# An antibody Fv at a helix and adjoining strands of an NTP pyrophosphohydrolase

The starting design is an antibody Fv modelled against an NTP pyrophosphohydrolase from Bacillota, where it lies across a helix and the neighboring strands. All structures and outcomes here are computational predictions, untested by experiment. Residues are numbered sequentially along each chain.

Target: MKSFGERNYDLNYWKRTGAYAVIQNDHRQFLCVEDIDGNLFLVGGGVEEKESPELALLRESIEETGHEIQIVEVIGKAERHWVSEKYPKDSQHNIGILYVCELLEKVAEPIEKETMRWVEFNYLEKHLFHEHHLYLIKQYLNIA

Starting design: VH: EVTLKESGPALVKPTQTLTLTCTFSGFSSSTVVYVDGWIRQPPGKALEWLANIYSPTIKHYNPSLKNRLTISKDTSKNQVVLTMTNMDPVDTATYYCARYDTTENYVWGQGTMVTVSS VL: DIQMTQSPSSLSASVGDRVTITCLASEDVFDLLAWYQQKPGKAPKLLIYAGDNLDSGVPSRFSGSGSGTDYTLTISSLQPEDFATYYCQQESFFSSTFGGGTKVEIK

On the target helix, L55 meets heavy-chain V33, Y100 and T102, while L58 meets heavy-chain V33 and Y54. Light-chain F93 touches both leucines and makes a backbone hydrogen bond to target E54. Along the strands, heavy-chain I58 rests on target Q70 and L104, light-chain F94 on I71 through E73, and light-chain F30 on V74 and G76. Light-chain D31 forms a salt bridge with target K77.

## The helix and its flanks

Round 1 combines heavy-chain I58F + light-chain Y49W, and predicted affinity falls. The phenylalanine keeps target Q70 and trades L104 for L58 and I71, while the tryptophan settles against target E49 and K50. Meanwhile, light-chain F93 loses target L58 and light-chain F94 loses E73. The larger rings may disturb existing packing, and neither is kept.

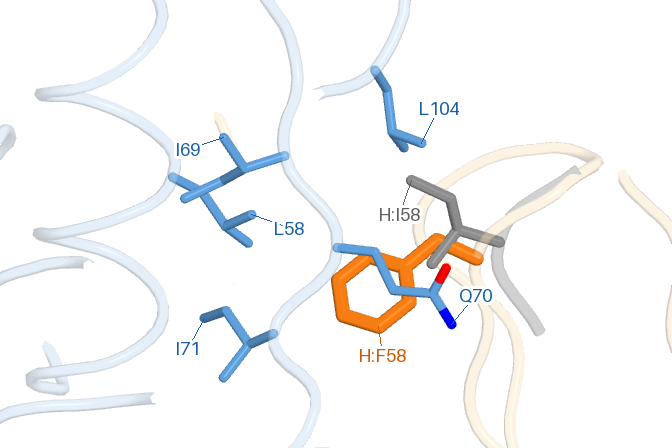
Heavy-chain I58F near target L58, Q70, I71 and L104, with the old side chain gray, the new one orange and target residues blue. The close-ups each come from a single predicted structure, whose polar contacts are dashed; the description keeps to bonds found in a majority of the models.

In round 2, heavy-chain Y54M + light-chain L32V gives a poorer predicted binder. Methionine retains target L58 but not E68, and valine keeps target P53 while exchanging Y99 for S52. The salt bridge to target K77 passes from light-chain D31 to D28. Either smaller side chain could be responsible, and the starting design remains the current lead.

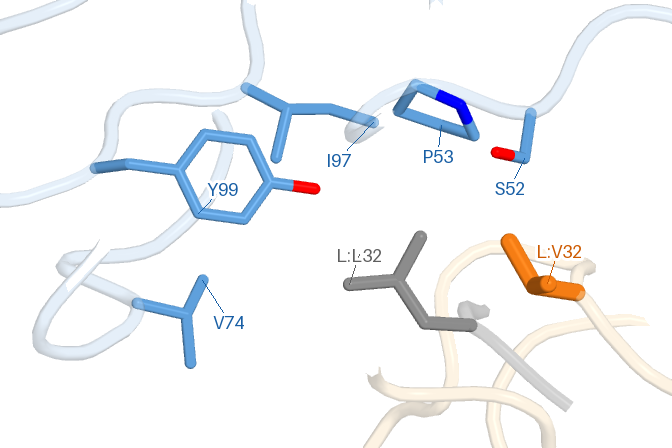
Light-chain L32V beside target S52, P53 and Y99.

Round 3 introduces light-chain S56Y + S92H, leaving predicted affinity about the same. Histidine packs against and hydrogen-bonds to target E54, which serine only grazes, but position 56 loses its slight touch on target K50 and heavy-chain Y100 leaves target S52. Gains and losses may cancel, and the pair is dropped.

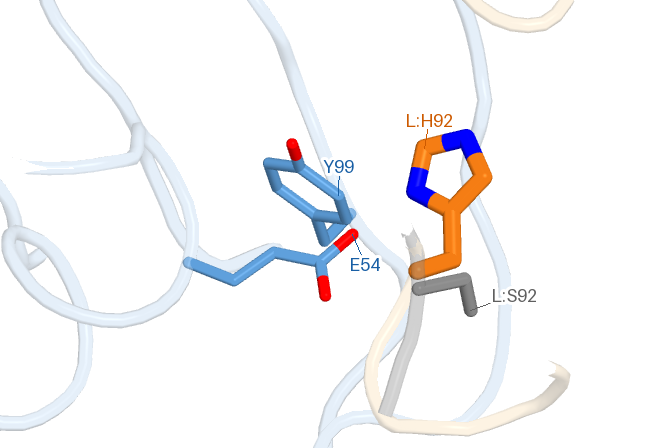
Light-chain S92H with target E54 and Y99.

With heavy-chain Y54R + light-chain S92Y in round 4, predicted affinity decreases sharply. The variant cannot be placed reliably on the target, so contacts offer no explanation. A charge beside hydrophobic target L58, or a bulky ring beside target E54, might be unfavorable. Both mutations are discarded.

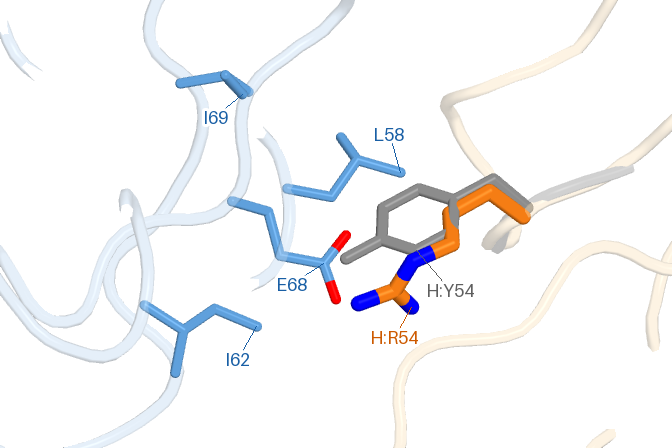
Heavy-chain Y54R with target L58, I62 and E68.

## The strands and the loop before the helix

Round 5 makes light-chain F30Y, and predicted affinity rises. Tyrosine covers target V74 and G76 just as phenylalanine does, while light-chain F93 loses target L58. The added hydroxyl may suit a partly exposed position, although the contacts do not explain the gain. This variant becomes the current lead.

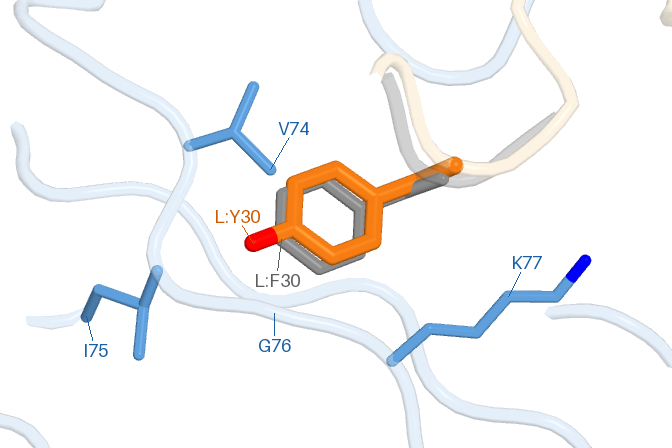
Light-chain F30Y alongside target V74, G76 and K77.

Heavy-chain N105G, in round 6, leaves predicted affinity essentially unchanged. Asparagine and glycine both merely brush target K50, suggesting that this side chain contributes little. Light-chain F93 regains target L58, while light-chain S56 loses a hydrogen bond to K50. The asparagine stays.

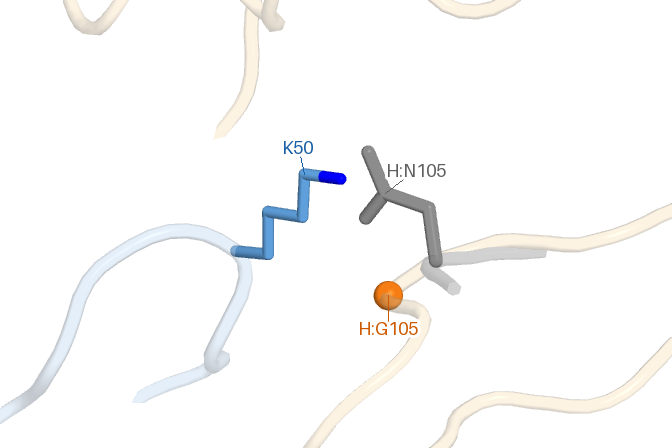
Heavy-chain N105G near target K50.

## The helix face and neighboring strand

In round 7, light-chain F93H produces a much poorer predicted binder and is not kept. In the current lead, phenylalanine lies against target E54 and L55 and makes the backbone hydrogen bond to E54. The histidine variant has no dependable modelled placement. A plausible inference is that its polar ring is ill suited to the leucine-rich helix face.

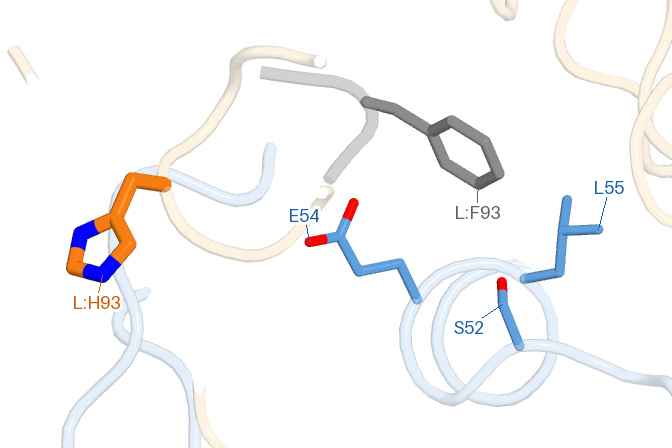
Light-chain F93H, laid onto the earlier design's pose, with target S52, E54 and L55.

Round 8 tests heavy-chain Y100I, and predicted affinity decreases. Tyrosine contacts target S52 and L55 and hydrogen-bonds to the S52 backbone, whereas isoleucine scarcely reaches L55. Hydrogen bonds elsewhere to target E68 and K50 also disappear, and light-chain F93 shifts from target L55 to L58 and I71. The short, branched side chain may change how the Fv sits, and tyrosine is retained.

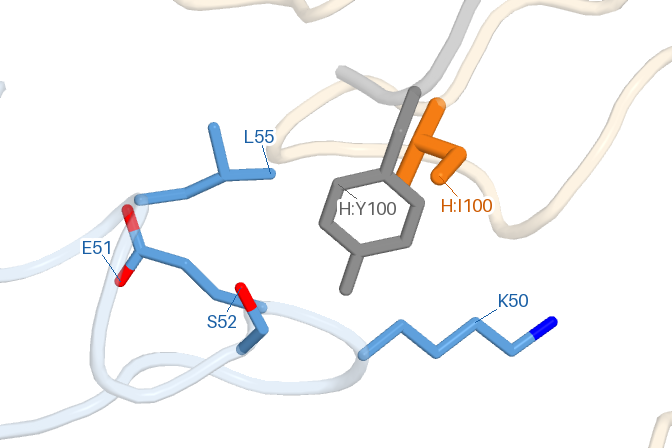
Heavy-chain Y100I beside target S52 and L55.

Round 9 pairs heavy-chain Y54I + light-chain F94V and yields a better predicted binder. Isoleucine preserves the contact with target L58, and valine keeps target I71 while giving up E54 and E73. Heavy-chain V35 now reaches target L55, and light-chain F93 gains L58 and I71. Compact aliphatic residues may let the hydrophobic surfaces fit more closely, though neither mutation can be credited alone. Both join the current lead.

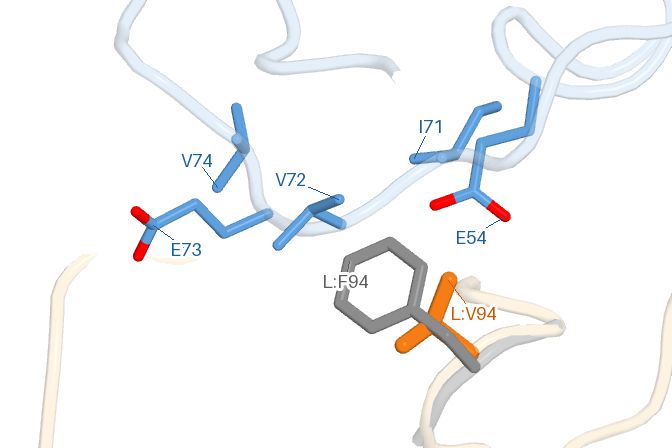
Light-chain F94V with target E54, I71 and E73.

With heavy-chain V33I + light-chain F93I in round 10, predicted affinity increases. Heavy-chain I33 holds target L58 and R59 but releases L55. Light-chain I93 keeps the packing and backbone hydrogen bond at target E54 while leaving L58 and I71, so a ring appears dispensable here. Light-chain Y30 gains target I97 and light-chain L32 gains S52, although the salt bridge to target K77 and a contact with L104 are lost. The benefit may come from this redistributed packing, and the pair is carried forward.

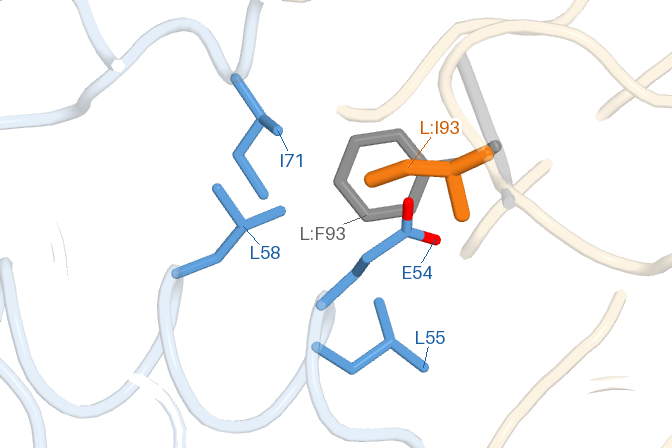
Light-chain F93I among target E54, L55, L58 and I71.

## The heavy-chain loops and the interface rim

Round 11 brings heavy-chain E104D + light-chain V94L, and predicted affinity holds steady. Neither acidic residue makes a lasting contact, and leucine rests on target I71 as valine does. These conservative mutations appear tolerated but are not adopted.

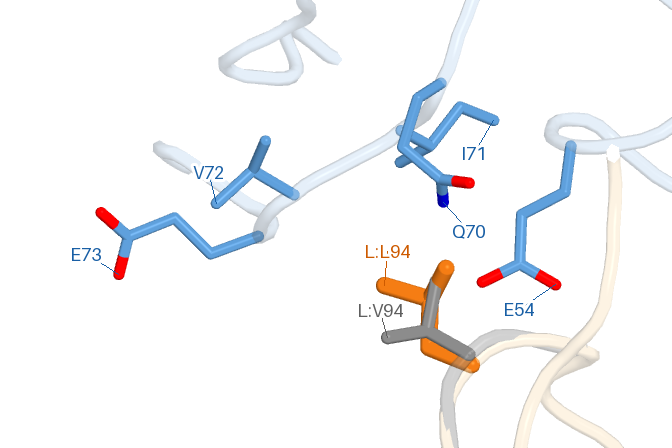
Light-chain V94L near target E54, I71 and V72.

In round 12, heavy-chain T103K gives a comparable predicted binder. Lysine, like threonine, only skims target K50, perhaps too loosely for the like charges to matter. Light-chain I93 picks up target L55, but the current lead stands.

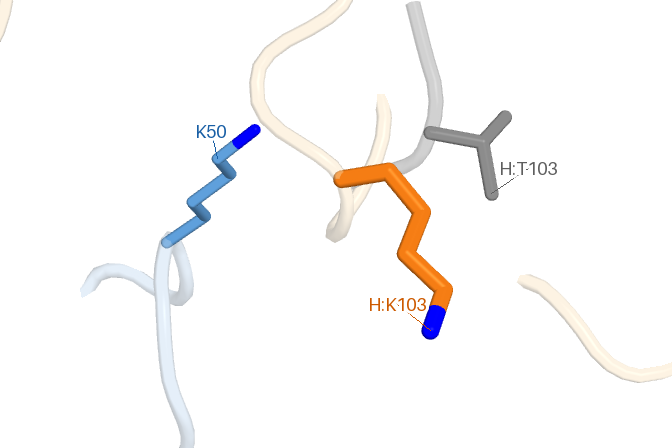
Heavy-chain T103K next to target K50.

Round 13 combines heavy-chain D36A + S55F, and predicted affinity falls steeply. Serine hydrogen-bonds to target E68, whereas phenylalanine has no donor in its side chain and hardly meets it. Heavy-chain P56 and T57 make new contacts with E68, but heavy-chain I54 loses target L58, and the light chain loses target I97 and S52. Position 36 has no stable target contact in either form, though aspartate could support the binder's own structure. Either mutation may be costly, and both are dropped.

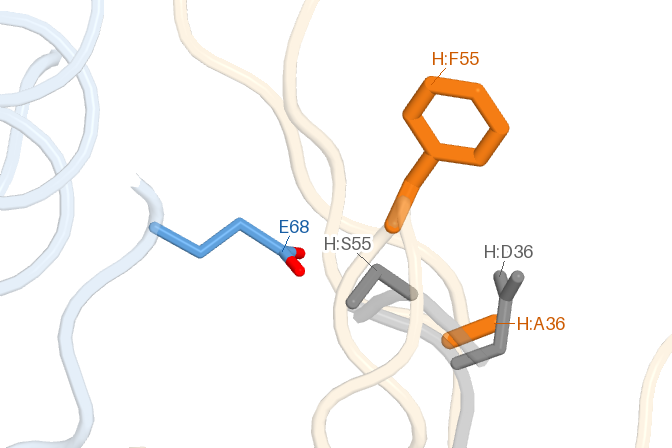
Heavy-chain D36A + S55F with target E68.

Heavy-chain Y100K, in round 14, changes predicted affinity little and is not retained. Tyrosine's packing against target L55 disappears, while heavy-chain E104 gains target K50. The contrast with round 8 may reflect lysine's flexibility, or the fact that tyrosine in the current lead no longer hydrogen-bonds to target S52.

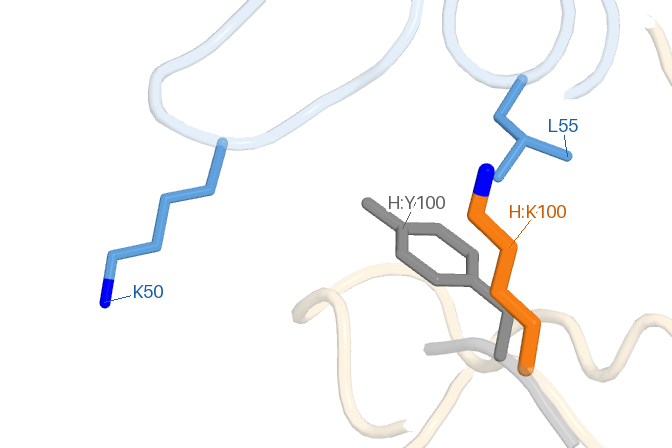
Heavy-chain Y100K with target K50 and L55.

Round 15 repeats heavy-chain N105G on the current lead, and predicted affinity again stays level. Neither residue engages the target consistently. Light-chain I93 gains target L55 as light-chain contacts with target I97 and S52 lapse, and the mutation is not kept.

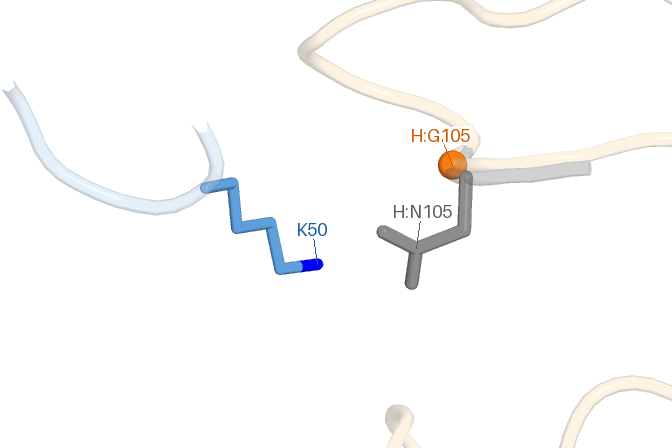
Heavy-chain N105G and target K50.

## The interface as a whole

The best design is that of round 10, carrying heavy-chain V33I + Y54I and light-chain F30Y + F93I + F94V. It is a far better predicted binder than the starting design.

Final design: VH: EVTLKESGPALVKPTQTLTLTCTFSGFSSSTVIYVDGWIRQPPGKALEWLANIISPTIKHYNPSLKNRLTISKDTSKNQVVLTMTNMDPVDTATYYCARYDTTENYVWGQGTMVTVSS VL: DIQMTQSPSSLSASVGDRVTITCLASEDVYDLLAWYQQKPGKAPKLLIYAGDNLDSGVPSRFSGSGSGTDYTLTISSLQPEDFATYYCQQESIVSSTFGGGTKVEIK

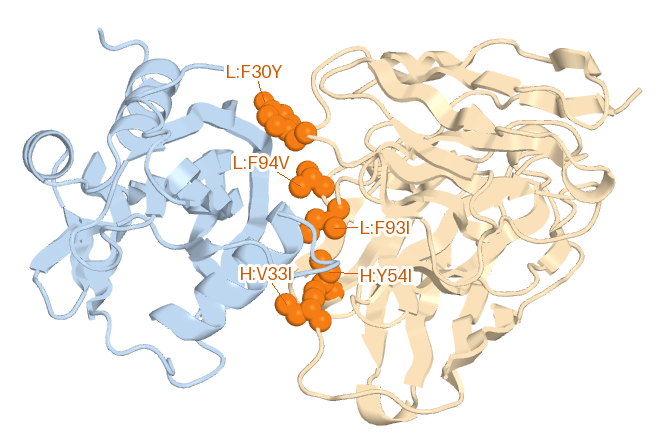
The whole final complex, with the target pale blue, the binder pale orange and side chains that differ from the start as orange spheres.

The predictions favor compact hydrophobic side chains over the target helix and adjacent strand: heavy-chain I33 and I54 on target L58, heavy-chain V35 on L55, light-chain I93 against E54, and valine or leucine at light-chain 94 on I71. The mutations in this group are supported only in pairs. Tyrosine at light-chain 30, over target V74, G76, K77 and I97, is favored on its own.

Around this core, the predictions favor keeping polar partners, with heavy-chain S55 and T57 hydrogen-bonding to target E68, heavy-chain H60 to Q70, and light-chain S92 to E54. The mutations tried at heavy-chain 103 to 105 make little difference. The predictions disfavor histidine at light-chain 93 and isoleucine at heavy-chain 100. With less certainty, because the evidence comes from pairs, they also argue against arginine or methionine at heavy-chain 54, phenylalanine at heavy-chain 55 or 58, tyrosine at light-chain 92 and the loss of heavy-chain D36.